Designing a minibinder for PqqA binding protein

An arginine with both charged and aromatic partners marks this site on PqqA binding protein from Betaproteobacteria. It sits on a strand of the target, near a hydrophobic patch and several loops. A 93-residue minibinder meets this surface with two helices and a loop. All structures and binding effects described here come from computation, and none is a laboratory measurement.

Target sequence: MTQKIELSDIYKIAPHHRFQWEEAQNCYVILFPEGMIKLNPSAGEILNLVDGKNSVENVVTLLKEKFKDAGDIEKDIISMFEFALNKAWISKE

Starting binder: LTEEEVYERLFDMRLAIRRLLEKKFGIEPPPADALLNKNAPPPSENERVAFAMHMAMLPEFEPLVKAGDYEGAARLIEETKAAMIAEFNRRPN

This is the structural model for those sequences.
């Protein structure tokens, strides 16, 4: 995979995927035709902001503000975008 | 029916089956990091059966959606859901 995340890129949840909170599991999940996967809280918070409107930079800024005491989380957020893109959970607008 | 509504019905079926698996057998969906963890435990028998039944429907489902036969795709979803519910209701806890 050679695709690179740019801070100006805007992503959405990919076609044929659904991101939602699952009350029965008390976590965020992603659904796709072949299955459903539980997301850890950090992944869920990141993907919750992937709405086809926020740039990657917007997501980083919003999460830094929300989790001020978490330290430098930008690299972790970028890694999550790379992972989600590699898994085809998200697609560029 | 639209294509989007057909996929929403597919996801509703998947949720119903996962909730049945959890309620009756205590089975949770896999976490995202299981995709990266080579030591993750193998899926249970009931998860393998659910996966097999879902995978068996997809070769018929995908051409129906591609052809715009959304009523046929929705009917296939309903038939598959009913078959899966019947299968898991027959199994002991």

Each mutant is made from, and compared with, the best design so far.

1. What does L15K do in the binder's first helix? Result: The mutant ranks worse and is set aside. Leucine rests against target L31, whereas the lysine mutant cannot be placed reliably. A charge probably suits this hydrophobic contact poorly.

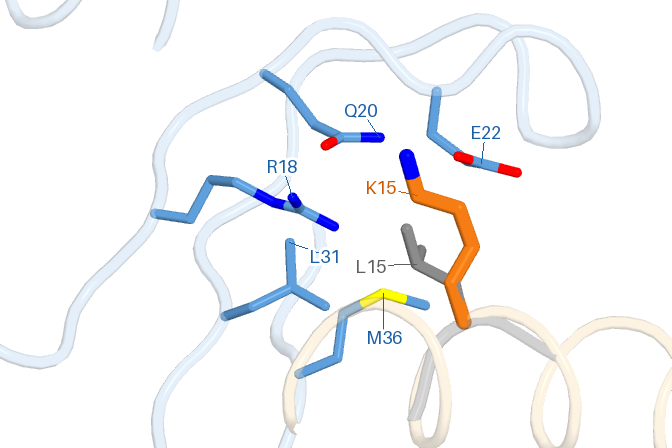
L15K is overlaid on the earlier pose, with the old side chain gray, the new one orange and target residues, including E22, L31 and M36, blue. The close-ups each come from a single predicted structure, whose polar contacts are dashed; some don't hold up in repeat predictions, and the text doesn't count them.

2. How does E8N, in the same helix, fare? Result: It is a far better predicted binder and is carried forward. A salt bridge to target R18 becomes a hydrogen bond, and binder F11 gains contact with target P33. Since binder D12 already pairs with that arginine, a neutral partner may fit better than a second acid.

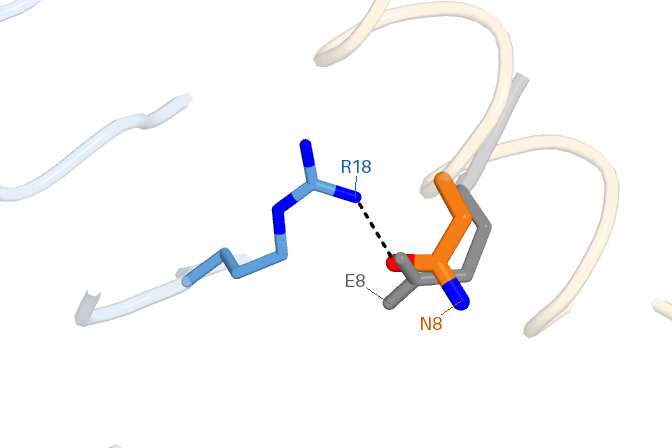
E8N is shown beside target R18.

3. What follows from E3H, near the start of that helix? Result: The mutation is expected to hurt. Histidine touches target H16 but lacks glutamate's hydrogen bond to it, and binder F11 loses target P33. Either loss could contribute, and E3 stays.

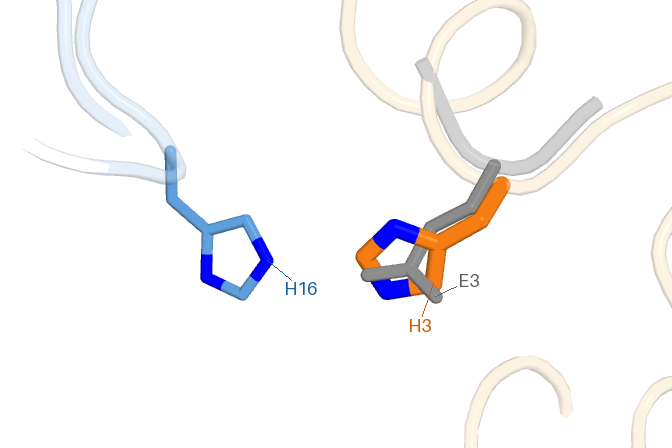
E3H is shown with target H16.

4. Does D12E in the first helix matter? Result: It ranks far worse. Aspartate forms a salt bridge with target R18, while glutamate leaves the binder's placement uncertain. The charge is unchanged, which suggests that side-chain length matters here.

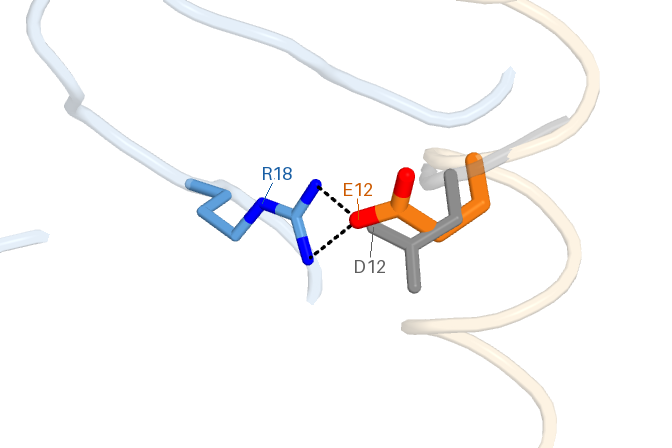
D12E appears next to target R18.

5. What happens when the first helix takes both F11I and L15K? Result: The pair is predicted to diminish binding greatly, and no dependable complex emerges. F11 had nestled among target H16, H17, R18, L31, F32 and P33, and L15 against target E22, L31 and M36. L15K alone was less damaging in an earlier design, so losing the ring probably adds to the harm.

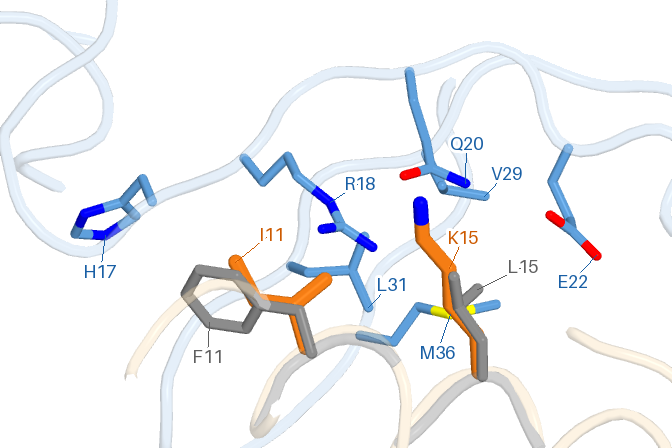
F11I and L15K are overlaid on the earlier pose near target H17, R18, L31 and M36.

6. How does Y7I, also in the first helix, compare? Result: It is far inferior by the score. Tyrosine lies against target H16 and P33, and with isoleucine the binder has no clear position. A shorter, branched side chain may fail to span these two loops.

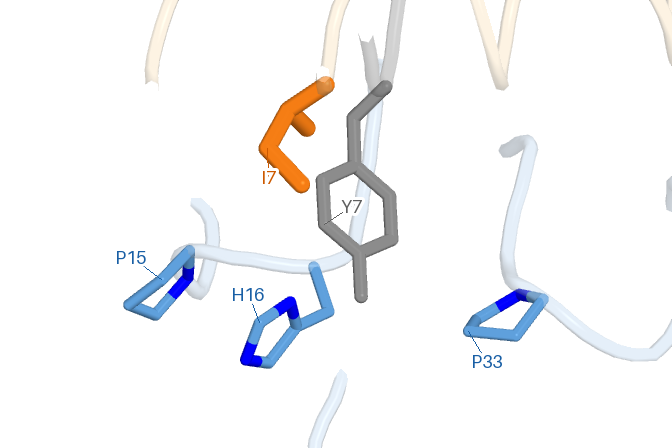
Y7I is shown with target P15, H16 and P33.

7. What does A32Y do in the binder's loop? Result: The ranking is essentially unchanged, so alanine stays. Tyrosine keeps the backbone hydrogen bond with target K38 and adds contacts with target L39, N40, A43, M80, F83 and W89, while binder L35 gains the last two as well. The contacts do not explain why this brings no benefit.

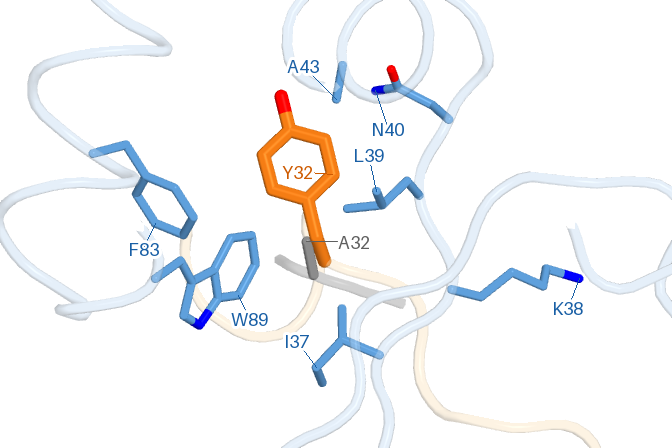
A32Y appears among target residues including K38, L39, F83 and W89.

8. And A32E at the same position? Result: This is a poorer predicted binder. The backbone bond to target K38 disappears, and glutamate only grazes target I37. Since tyrosine fits, charge is a likelier cause than bulk.

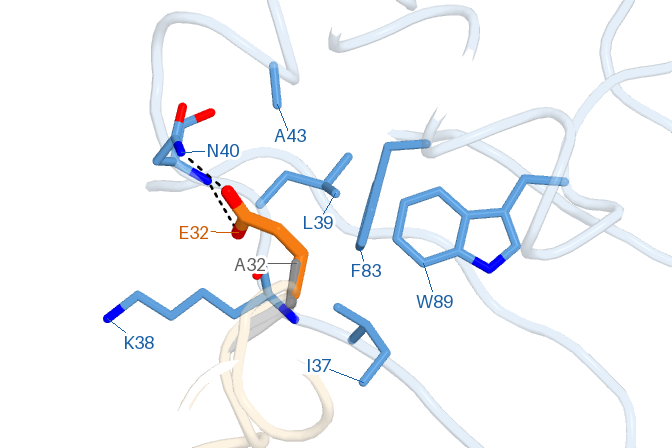
A32E is shown with target residues including I37, K38 and W89.

9. What comes of combining Y7H in the first helix with E28S in the loop? Result: The mutant ranks far worse. Histidine touches and hydrogen-bonds to target H16 but gives up target P33, and serine trades a salt bridge to target K38 for glancing contact. Binder E3 loses its bond to H16 and binder F11 loses P33, although binder R14 gains a bond to the P33 backbone. The effects of the two mutations cannot be separated.

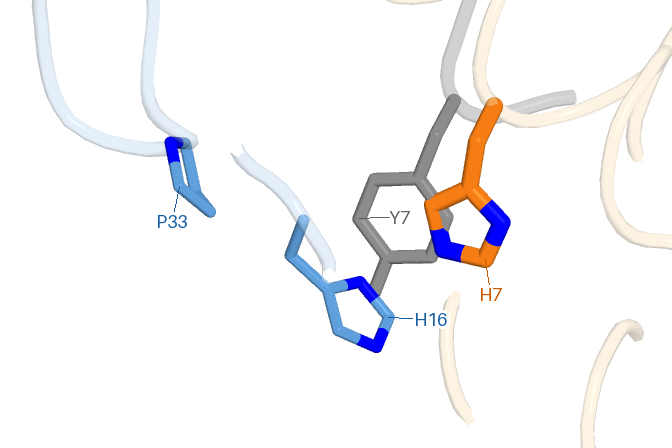
Y7H is shown with target H16 and P33.

10. Does P31E change anything in the binder's loop? Result: It ranks about level and is not adopted. Proline brushes target I37 and K38, whereas glutamate lies against K38, and binder R14 gains a bond to the backbone of target P33. The proline ring appears dispensable here.

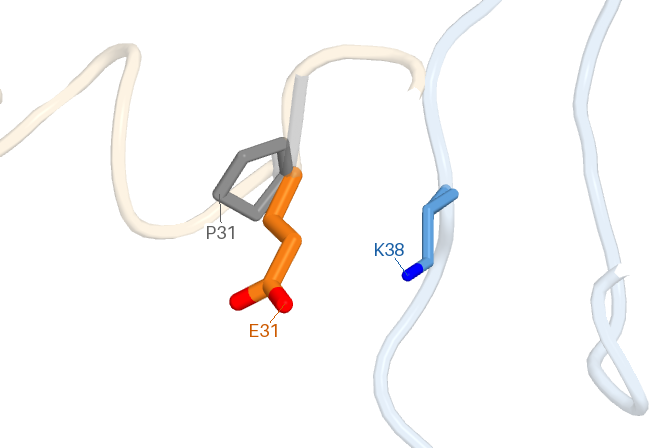
P31E appears beside target K38.

11. How does D12L fare in the first helix? Result: It is expected to hurt badly. Leucine cannot form the salt bridge to target R18, and no reliable arrangement is found. Together with D12E, this suggests a need for both aspartate's charge and its short reach.

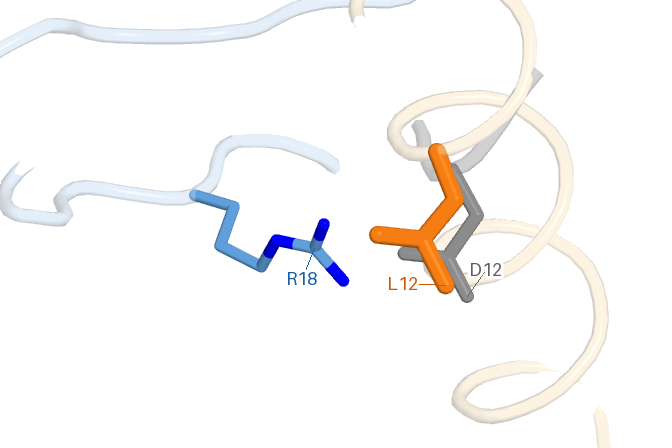
D12L is overlaid on the earlier pose beside target R18.

12. What is the effect of R14Q in the first helix? Result: It is predicted to boost binding greatly and joins E8N in the best design so far. Arginine hydrogen-bonded to the backbone of target E34 and touched target G35. Glutamine bonds to the backbone of target F32 and P33, and binder H54 gains contact with E34. Arginine reached F32 and P33 in the starting design too, so the advantage may lie in a compact, neutral side chain that lets the second helix settle.

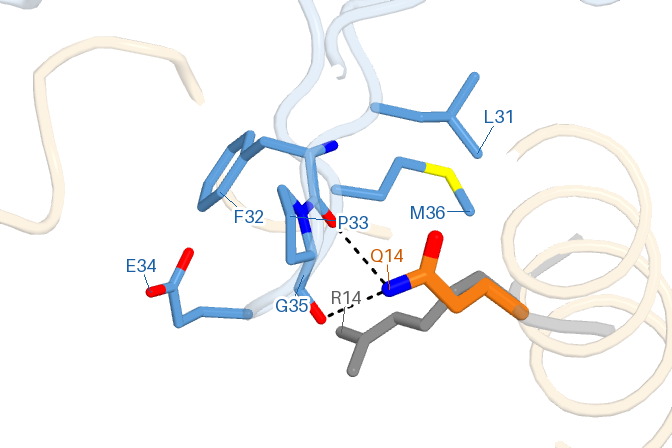
R14Q is shown along target residues L31 to M36.

13. Where does Y7Q, in the first helix, rank? Result: It ranks worse. Tyrosine's packing against target H16 gives way to a hydrogen bond, while binder E3 loses its own bond to H16 and binder L58 loses target P33. As with the other replacements here, a broad ring seems hard to substitute.

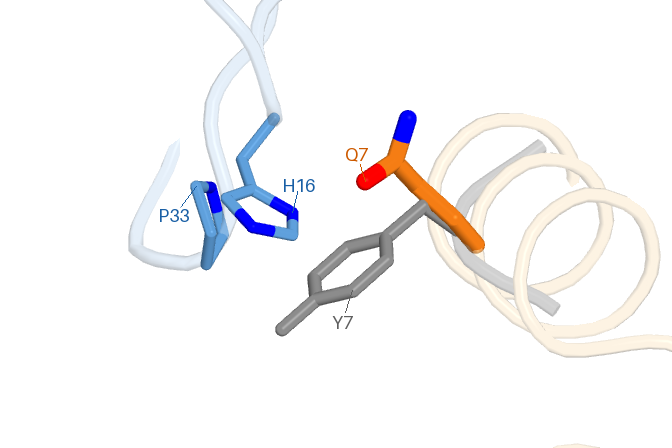
Y7Q appears with target H16 and P33.

14. What do L36I in the loop and L58P in the second helix do together? Result: They make a far poorer predicted binder. Binder position 36 has no lasting target contact either way, but proline loses leucine's contacts with target P33 and E34. Binder Q14 loses its bond to target F32, and binder H54 lets go of P33 and E34. Proline may distort the helix, though neither mutation is tested alone.

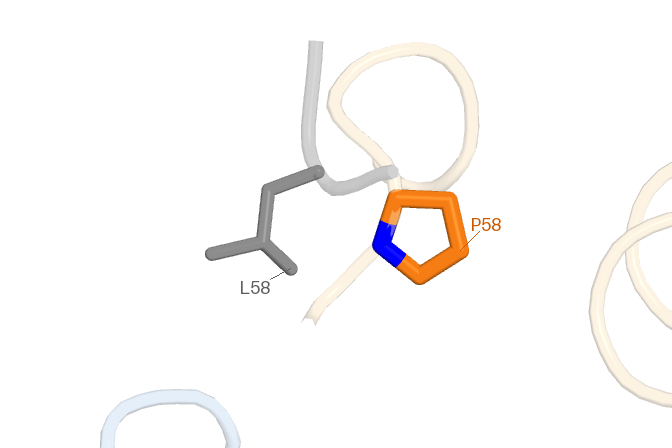
L58P is shown with the old binder laid onto the new pose and no target residue near enough to draw.

15. How does the binder's loop respond to A32D? Result: The mutant is inferior by the score. Aspartate only skims target I37, K38 and N40, the backbone bond to K38 is gone, and binder P29 loses target Q25. As with A32E, an acid seems to unseat the loop.

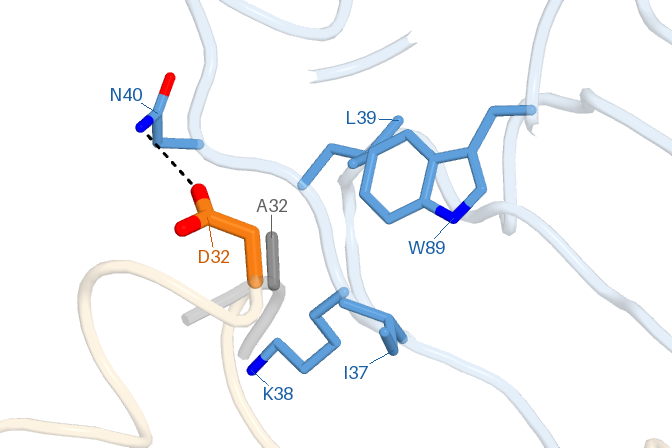
A32D is shown with target residues including I37, K38 and N40.

16. What about F11D in the first helix? Result: It is predicted to diminish binding sharply. Phenylalanine contacts target H16, H17, R18, L31 and F32, while aspartate yields no trustworthy placement. A small acid probably cannot fill this space, even with an arginine nearby.

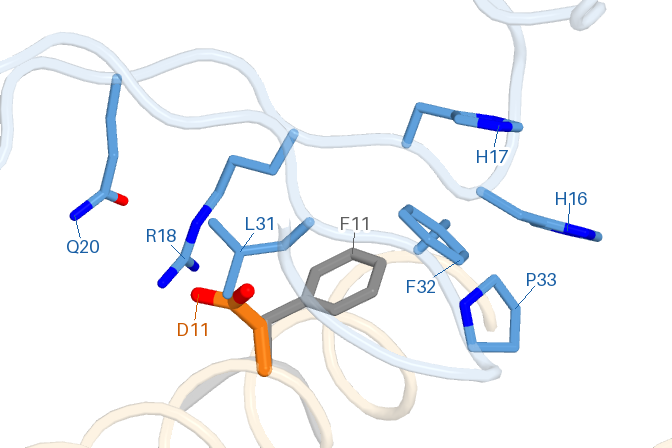
F11D is overlaid on the earlier pose near target H16, H17, R18, L31 and F32.

17. What happens with binder R18Y in the first helix and F51K in the second? Result: The mutant ranks better, and both mutations are kept. Tyrosine rests on target M36 as arginine did, and lysine turns a faint contact with target E34 into a hydrogen bond to its backbone. Binder L15 also gains target E22, and binder A32 gains target F83. The new bond may help, but neither mutation can be credited alone.

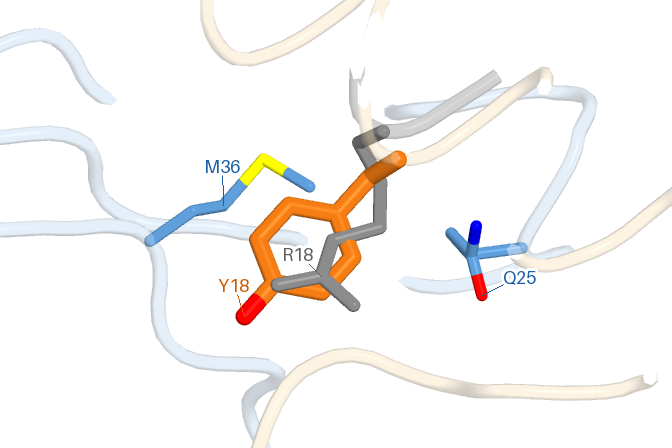
Binder R18Y is shown with target Q25 and M36.

The best design overall carries E8N, R14Q, R18Y and F51K. It ranks far better than the start, and its interface is predicted with confidence.

Final binder: LTEEEVYNRLFDMQLAIYRLLEKKFGIEPPPADALLNKNAPPPSENERVAKAMHMAMLPEFEPLVKAGDYEGAARLIEETKAAMIAEFNRRPN

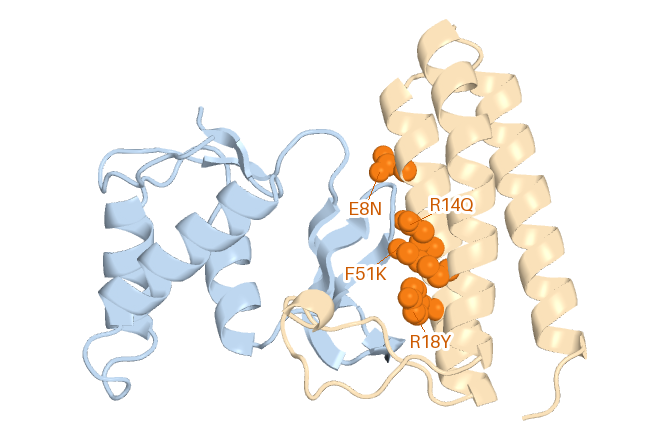
The final complex shows the target in pale blue and the binder in pale orange, with side chains that differ from the start as orange spheres.

What does this target want from a binder? The predictions favor a first helix with aromatic F11 between the target's histidine loop and L31, Y7 against target H16 and P33, and hydrophobic L15 over target L31 and M36. Around this core they favor a short acid at 12 and a neutral amide at 8 for target R18, glutamate at 3 for target H16, and glutamine at 14 for the backbone of target F32 and P33.

In the binder's loop, they favor an uncharged residue at 32 that preserves the backbone bond to target K38, which also pairs with binder E28. In the second helix, H54 and L58 cover target P33 and E34, and K51 is favored in combination with Y18 in the first.

The binder changes to avoid are lysine at 15, acids at 32, smaller replacements for the rings at 7 and 11, a longer or nonpolar residue at 12, and probably proline at 58. Added contacts alone do not ensure better predicted binding.